# Side chains at a minibinder's interface with a PNKP phosphatase domain

Our target was an Aeromicrobium protein containing a polynucleotide kinase (PNKP) phosphatase domain: MSESRPAVLFDLDGTLCDTRSIEHLVTGDEPDYRAFHAASARCPADPVVAEAARAAHREGRAVVIVSSREFIWRDLTMDWLVSHEIPYDGLYLRYSSDFRPAAVVKAELLGHVREDGFRPVAAWENHDAILDLWRESGIAEVHDARVESAQSP

Our starting design was an 88-residue minibinder: SGERFLRLVDELLAKPEPSDADLETVANGLVEVIAEFPDVPEVQEAAKAALRSYKEDGPDEYIDRAAATSNALSKELSRRLRKIDNAR

Here is the predicted structure of the unmutated complex.
Amino acid sequence: MSESRPAVLFDLDGTLCDTRSIEHLVTGDEPDYRAFHAASARCPADPVVAEAARAAHREGRAVVIVSSREFIWRDLTMDWLVSHEIPYDGLYLRYSSDFRPAAVVKAELLGHVREDGFRPVAAWENHDAILDLWRESGIAEVHDARVESAQSP
Amino acid sequence: SGERFLRLVDELLAKPEPSDADLETVANGLVEVIAEFPDVPEVQEAAKAALRSYKEDGPDEYIDRAAATSNALSKELSRRLRKIDNAR
């Protein structure tokens, strides 16, 4: 089957999930990612980005979450998405004990997204390296959440 | 069931000075992983290498191999979840 489903990619932390209140856990000399991810369960959704996901869903595009969170946080992540009424058709996470840079991880995850029949046509992200990756990967519409979200100053 | 092993390794990696009991708990988890995933070569190879390391090497080498097993296992679990979703 050569036909693929148009999809919008959404990053989670700092994009769909407003993690500003807990960023201090990972910005110092001794980052505590376990504490950060546990605390993310209580973070609100960004209303602009969440609406973008809901709009994509209403327009018939797949909503695909692509995150650097490790697989062990999968249940917490699914609970968070459901509780904030984020429609999603795919959830792609960093493998456990995968210490590679986020761009390497997300490049591999994009491969899986495409193998599964999704055709990414847009993406929302907040990190420069990943924004660049998406632009270079043939995704036509790339949104910088630092500019285009409620989290923007 | 495999997800428990992933959490055991995550907890081990968070400890700067893991005890002998911490190392043994993960080793018992490796035995369970070998039994539960008999047809997954990458998991089998990683888990068996980690168990050899537990017996023959220092803690740092063993912990690295346990992490490699966790990585291989999470790849397999992710693949299974994606395959179930796509089979519908």
């Amino acid at each position: 089957m050569s036909e693929s489903r148009p999809a919008v990619l959404f990053d989670l932390d700092g994009t769909l999930c407003d993690t500003r209140s807990i960023e201090h856990l990972v910005t110092g000399d001794e980052p505590d990612y376990r504490a950060f991810h546990a605390a993310s369960a209580r973070c609100p959704a960004d209303p602009v980005v969440a609406e973008a996901a809901r709009a994509a869903h209403r327009e018939g595009r797949a909503v695909v979450i692509v995150s650097s969170r490790e697989f062990i946080w999968r249940d917490l992540t699914m609970d968070w998405l459901v509780s904030h009424e984020i429609p999603y058709d795919g959830l792609y996470l960093r493998y456990s004990s995968d210490f590679r840079p986020a761009a390497v991880v997300k490049a591999e995850l994009l491969g899986h997204v495409r193998e599964d029949g999704f055709r990414p046509v847009a993406a929302w992200e907040n990190h420069d390296a990943i924004l660049d990756l998406w632009r270079e990967s043939g995704i036509a519409e790339v949104h910088d959440a630092r500019v285009e979200s409620a989290q923007s100053p | 069931s495999g997800e428990r092993f992933l959490r055991l390794v995550d907890e081990l990696l968070a400890k700067p000075e893991p005890s002998d009991a911490d190392l043994e708990t993960v080793a018992n988890g490796l035995v369970e992983v070998i039994a539960e995933f008999p047809d997954v070569p990458e998991v089998q190879e990683a888990a068996k290498a980690a168990l050899r390391s537990y017996k023959e090497d220092g803690p740092d080498e063993y912990i690295d191999r346990a992490a490699a097993t966790s990585n291989a296992l999470s790849k397999e679990l992710s693949r299974r979840l994606r395959k179930i979703d796509n089979a519908r």

Let's begin with the site. The binder's helices 1 and 4 met a hydrophobic patch formed by the target's Phe71, Ile72 and Tyr95. Around it, binder Asp10 formed a salt bridge with target Arg34, and binder Arg82 formed another with target Asp116.

All structures and binding effects here were computed, not measured. Each variant was built on, and compared with, the best design so far, which I'll call the reference. Only improvements were carried forward.

## 1. Glu3 to Met

The predicted outcome of Glu3 to Met was improved engagement of the target. The glutamate had sat near target Asp75, another negative charge, whereas methionine lay against target Phe71, Ile72 and Arg74. Relieving repulsion and covering hydrophobic surface probably both helped, although binder Leu6 lost contact with Phe71. This became the reference.

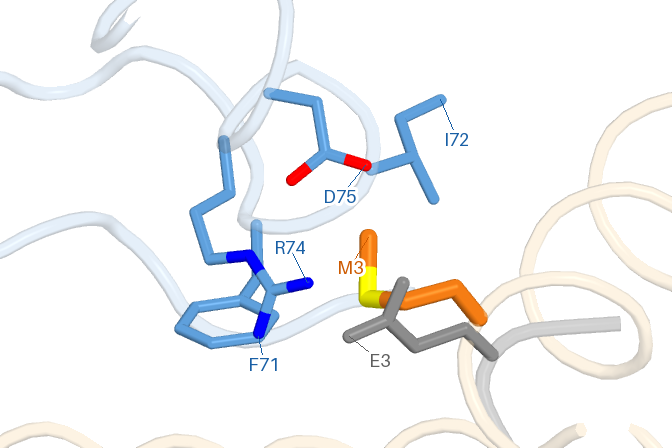
Glu3 to Met, with the old side chain gray, the new one orange, and target Phe71, Ile72, Arg74 and Asp75 blue. Only one of the repeated predictions is pictured each time, with dashes for its possible hydrogen bonds; the discussion ignores those that don't recur across predictions.

## 2. Ala67 to Met, Ser78 to Gln, Ile84 to Arg and Asn86 to Tyr

For these four mutations together, the computed verdict was stabilizing for binding. Ala67 had only grazed target Ser97, while methionine rested against both Ser97 and Phe99. Gln78 kept serine's contacts with target Phe71 and Tyr95, added Tyr92 and Leu93, and hydrogen-bonded to the Leu93 backbone. Binder positions 84 and 86 made no lasting contact before or after. All four were carried forward, and none could be credited alone.

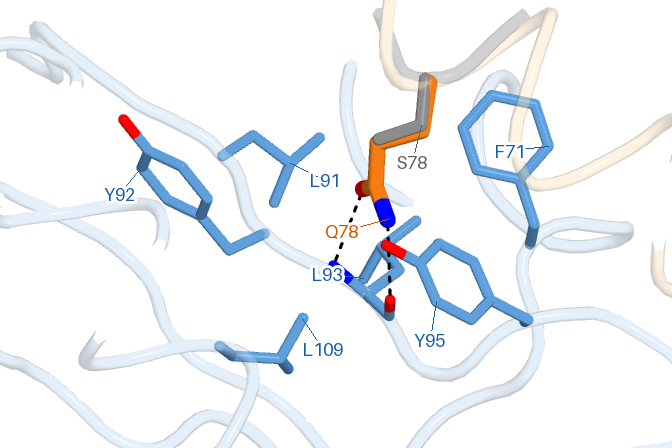
Ser78 to Gln, with target Phe71, Leu91, Tyr92, Leu93, Tyr95 and Leu109.

## 3. Arg88 to Ile

Relative to the reference, Arg88 to Ile gave an equivalent predicted binder. Neither side chain at the binder's last position held onto the target, so there was apparently little to lose. Arginine stayed.

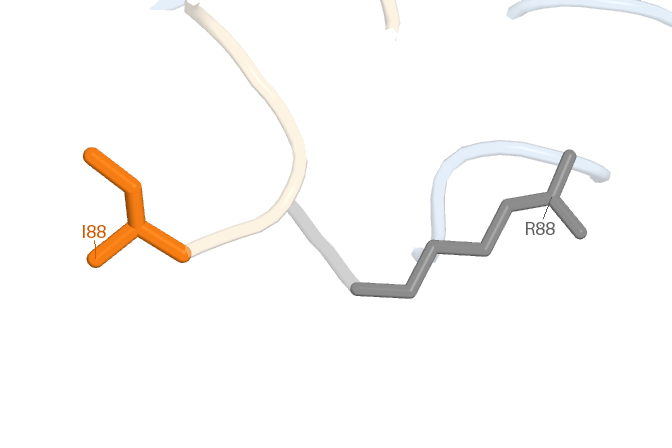
Arg88 to Ile, with the old binder laid onto the new pose and no target residue close enough to draw.

## 4. Arg82 to Lys

The short version for Arg82 to Lys was far worse predicted binding. Arginine had lain against target Tyr92, His112 and Asp116, forming salt bridges to Glu115 and Asp116. Lysine retained only the Asp116 interactions. The charge was unchanged, so the likely difference was arginine's broad, flat guanidinium group, which can span neighboring acids and rest against rings.

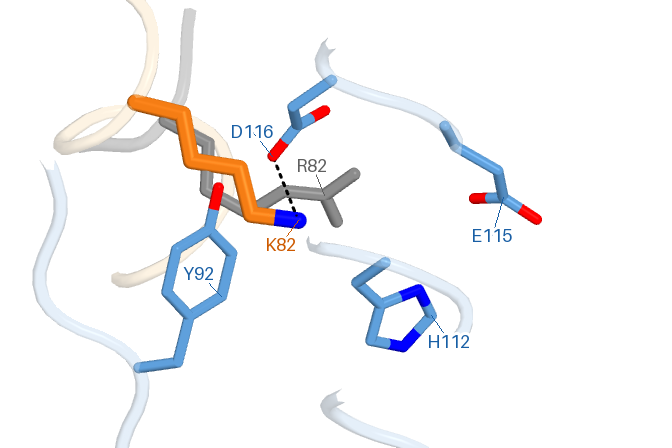
Arg82 to Lys, with target Tyr92, His112, Glu115 and Asp116.

## 5. Ala14 to Gly

The Ala14 to Gly variant was predicted to bind about as tightly as the reference. This helix 1 alanine had no persistent target contact, and glycine merely brushed target Arg34, suggesting a peripheral position.

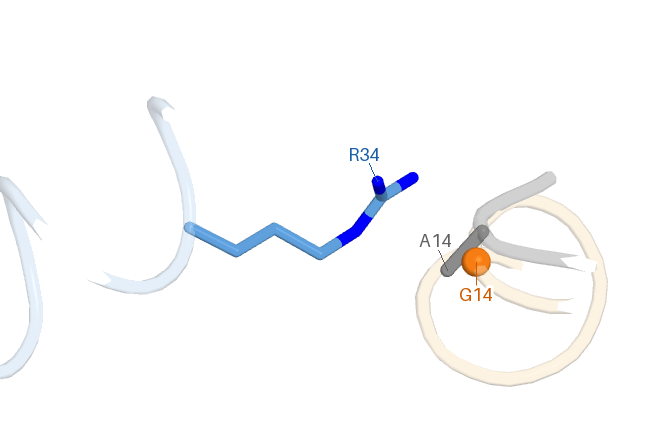
Ala14 to Gly, with target Arg34.

## 6. Arg7 to Phe, Asn71 to Gln, Ser74 to Trp and Gln78 to Leu

The predicted outcome of these four mutations was a large loss of engagement. In the reference, binder Asn71 and Ser74 had hydrogen-bonded to the backbone of target Ser96, and binder Gln78 to that of target Leu93. Arg7 had no regular partner.

The variant could not be placed reliably, so its contacts were unknown. Tryptophan may have been too large where serine had nestled against target Phe71, Tyr95 and Ser96, but no single mutation could be blamed.

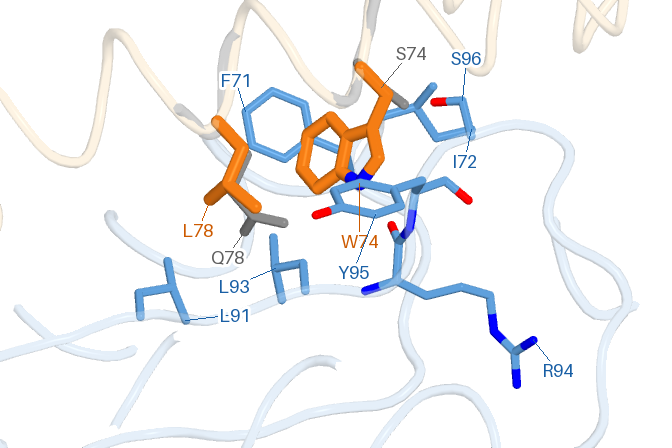
Gln78 to Leu and Ser74 to Trp, laid onto the earlier design's pose, with target residues including Phe71, Leu93, Tyr95 and Ser96.

## 7. Arg88 to Ala

For Arg88 to Ala, the computed verdict was neutral for binding. Neither residue engaged the target consistently. Elsewhere, binder Arg7 gained packing against target Ile72, and binder Asp10 against target Arg34, without evident benefit.

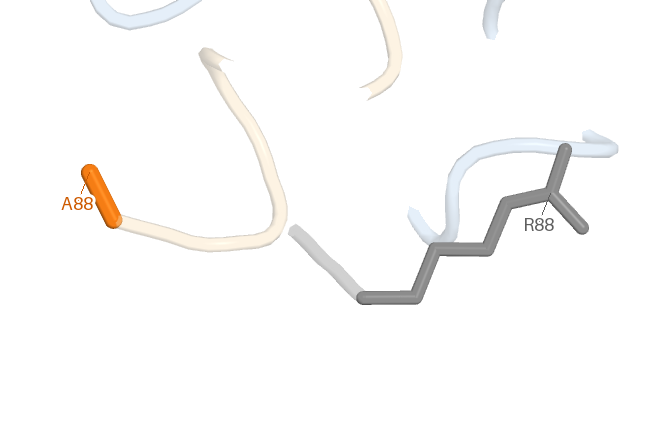
Arg88 to Ala, with the old binder laid onto the new pose and no target residue within drawing range.

## 8. Lys75 to Phe

Relative to the reference, Lys75 to Phe made a poorer predicted binder. Lysine had leaned on target Tyr95. Phenylalanine kept that contact and added target His112, while binder Leu6 regained target Phe71. These contacts did not explain the loss, a reminder that touching more need not help.

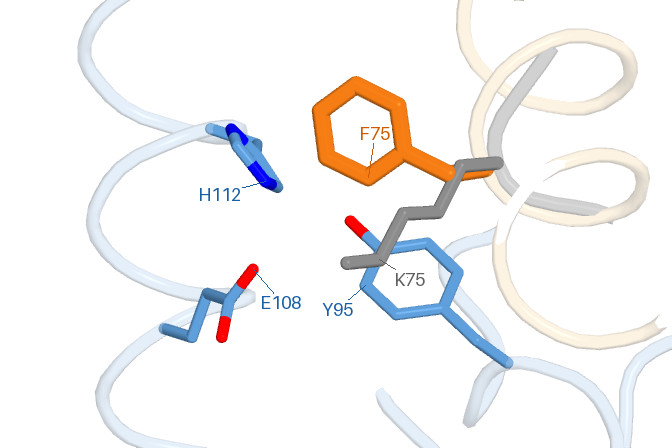
Lys75 to Phe, with target Tyr95, Glu108 and His112.

## 9. Leu6 to Ser

In short, Leu6 to Ser was expected to worsen binding. Leucine had pressed against target Ile72, whereas serine only skimmed Ile72 and Ser96. Binder Met3 also lost target Arg74, and binder Arg84 and Arg88 came near the target's like-charged Arg74 and Arg5, respectively. A small polar side chain probably covered the hydrophobic patch poorly.

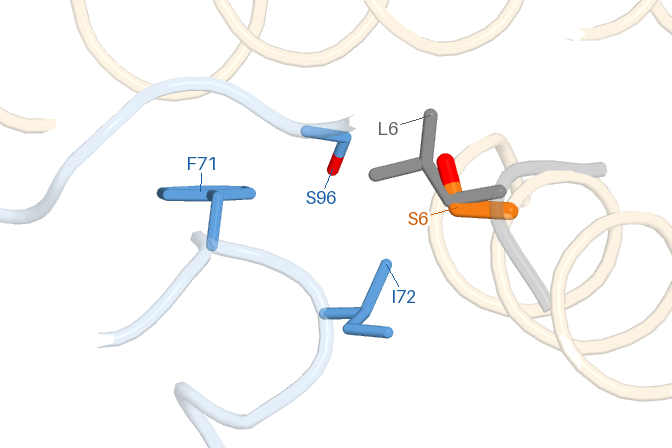
Leu6 to Ser, with target Phe71, Ile72 and Ser96.

## 10. Asp85 to Leu

The Asp85 to Leu variant was predicted to bind more tightly than the reference. Aspartate had found no stable partner, but leucine settled against target Tyr88, Gly90 and Leu91, plausibly extending the nonpolar face of helix 4. Binder Tyr86 also picked up target Arg5 and Asp116, and binder Leu6 regained target Phe71. This became the reference.

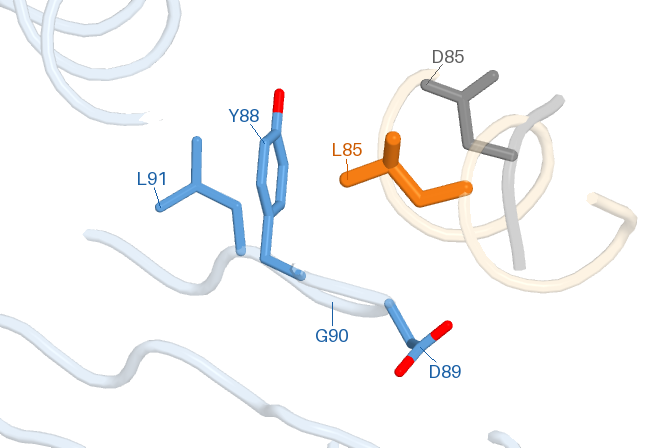
Asp85 to Leu, with target Tyr88, Asp89, Gly90 and Leu91.

## 11. Arg88 to Val

The modelled outcome of Arg88 to Val was a loss of engagement. In the new reference, binder Arg88 hydrogen-bonded to the backbone of target Tyr88. Valine made no lasting contact, and binder Leu6, Arg82 and Tyr86 each lost some packing. Why had isoleucine and alanine been tolerated here? Perhaps because the earlier reference had no such bond to lose.

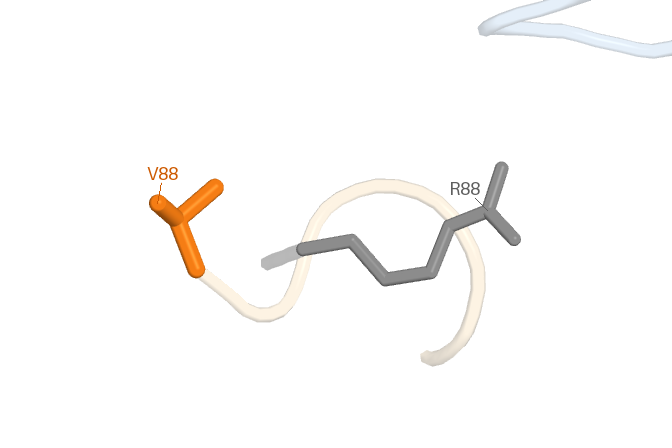
Arg88 to Val, with the old binder laid onto the new pose and no target residue near enough to show.

## 12. Lys75 to Gln

For Lys75 to Gln, the computed verdict was neutral for binding. Both side chains rested on target Tyr95. Taken with the phenylalanine result, this suggested that the charge was dispensable, and that a flexible polar chain suited the position better than a bulky ring.

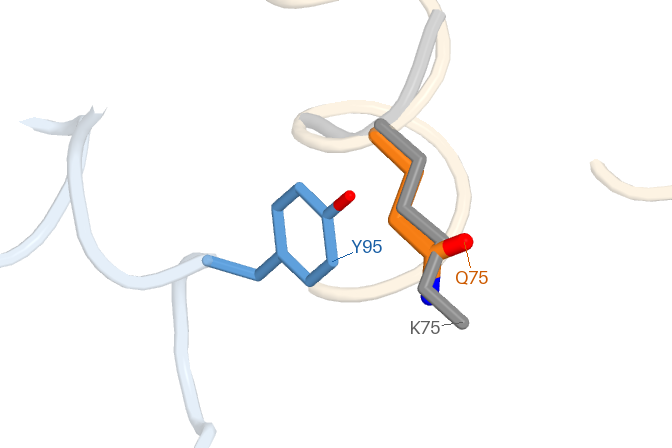
Lys75 to Gln, with target Tyr95.

## 13. Leu81 to Phe

Compared with the reference, Leu81 to Phe gave a poorer predicted binder. Leucine had fitted against target Arg74, Met78 and Leu91, and phenylalanine lost Leu91. Binder Met3, Gln78 and Arg82 also shed contacts, so the larger ring may have disturbed the surrounding fit.

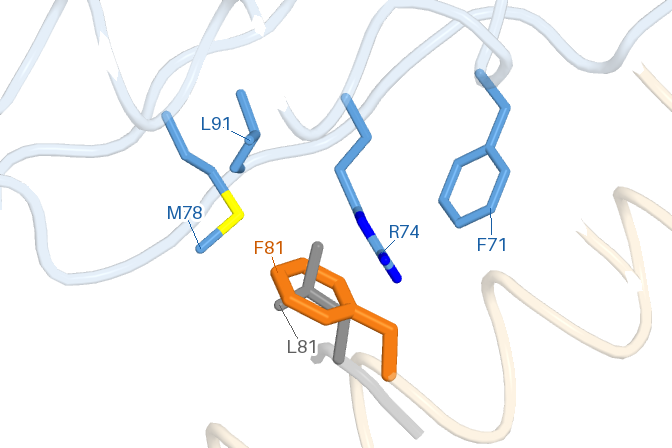
Leu81 to Phe, with target Phe71, Arg74, Met78 and Leu91.

## 14. Gln78 to Ser

The short version for Gln78 to Ser was no expected change in binding. Serine kept target Phe71 and Tyr95 but gave up Tyr92 and Leu93, including the backbone hydrogen bond. Among other shifts, binder Leu81 gained target Phe71, and binder Arg82 lost its salt bridge to target Glu115. Neither polar interaction therefore seemed essential in this setting. The reference kept glutamine.

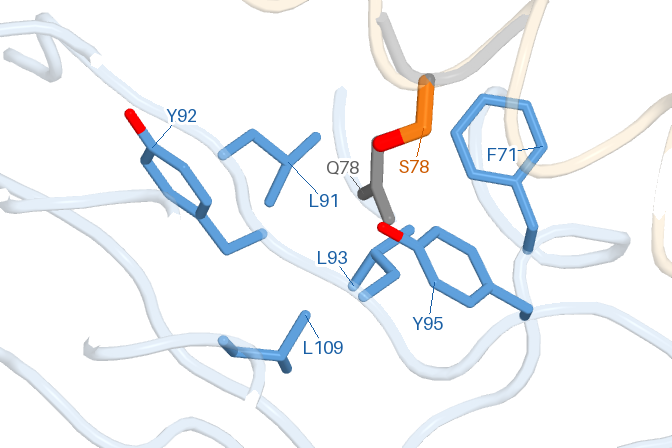
Gln78 to Ser, with target Phe71, Leu91, Tyr92, Leu93, Tyr95 and Leu109.

## 15. Tyr86 to Ile

The Tyr86 to Ile variant was predicted to bind about as tightly as the reference. Tyrosine had touched target Arg5, Asp116, Gly117 and Phe118. Isoleucine kept only Asp116, against which binder Arg82 no longer packed. The ring's wider reach apparently added little.

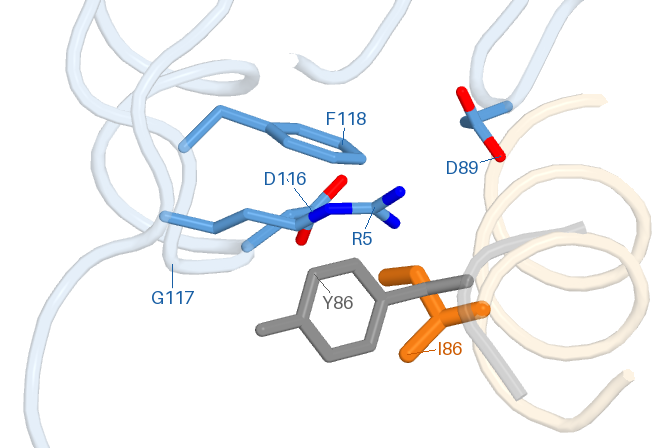
Tyr86 to Ile, with target Arg5, Asp89, Asp116, Gly117 and Phe118.

## What this target wanted from a binder

The best design overall was variant 10, with a confidently modelled interface and far better predicted binding than the start. It carried Glu3 to Met, Ala67 to Met, Ser78 to Gln, Ile84 to Arg, Asp85 to Leu and Asn86 to Tyr.

Its sequence was: SGMRFLRLVDELLAKPEPSDADLETVANGLVEVIAEFPDVPEVQEAAKAALRSYKEDGPDEYIDRAMATSNALSKELQRRLRKRLYAR

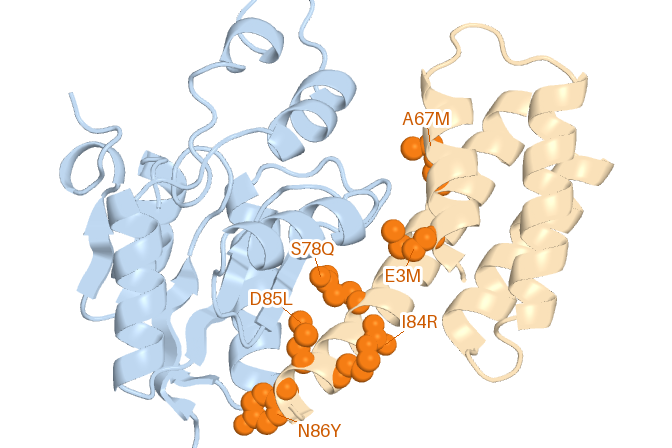
The final complex, with the target pale blue, the binder pale orange, and side chains differing from the start as orange spheres.

So what should we take away? The predictions favored nonpolar, nonaromatic binder side chains: Met3 and Leu6 over target Phe71 and Ile72, and Leu81 and Leu85 around target Leu91. They strongly favored arginine over lysine at binder position 82, facing target Glu115 and Asp116, and favored keeping binder Arg88 once it reached the target's backbone.

Binder position 75 accepted lysine or glutamine, 78 glutamine or serine, and 86 tyrosine or isoleucine. The binder's Asp10, Met67, Asn71, Ser74 and Leu77 also lined the interface but were never tested alone.

The predictions argued against acids at binder positions 3 and 85, serine at 6, phenylalanine at 75 or 81, and, more tentatively, replacing several backbone-binding polar residues on helix 4 at once.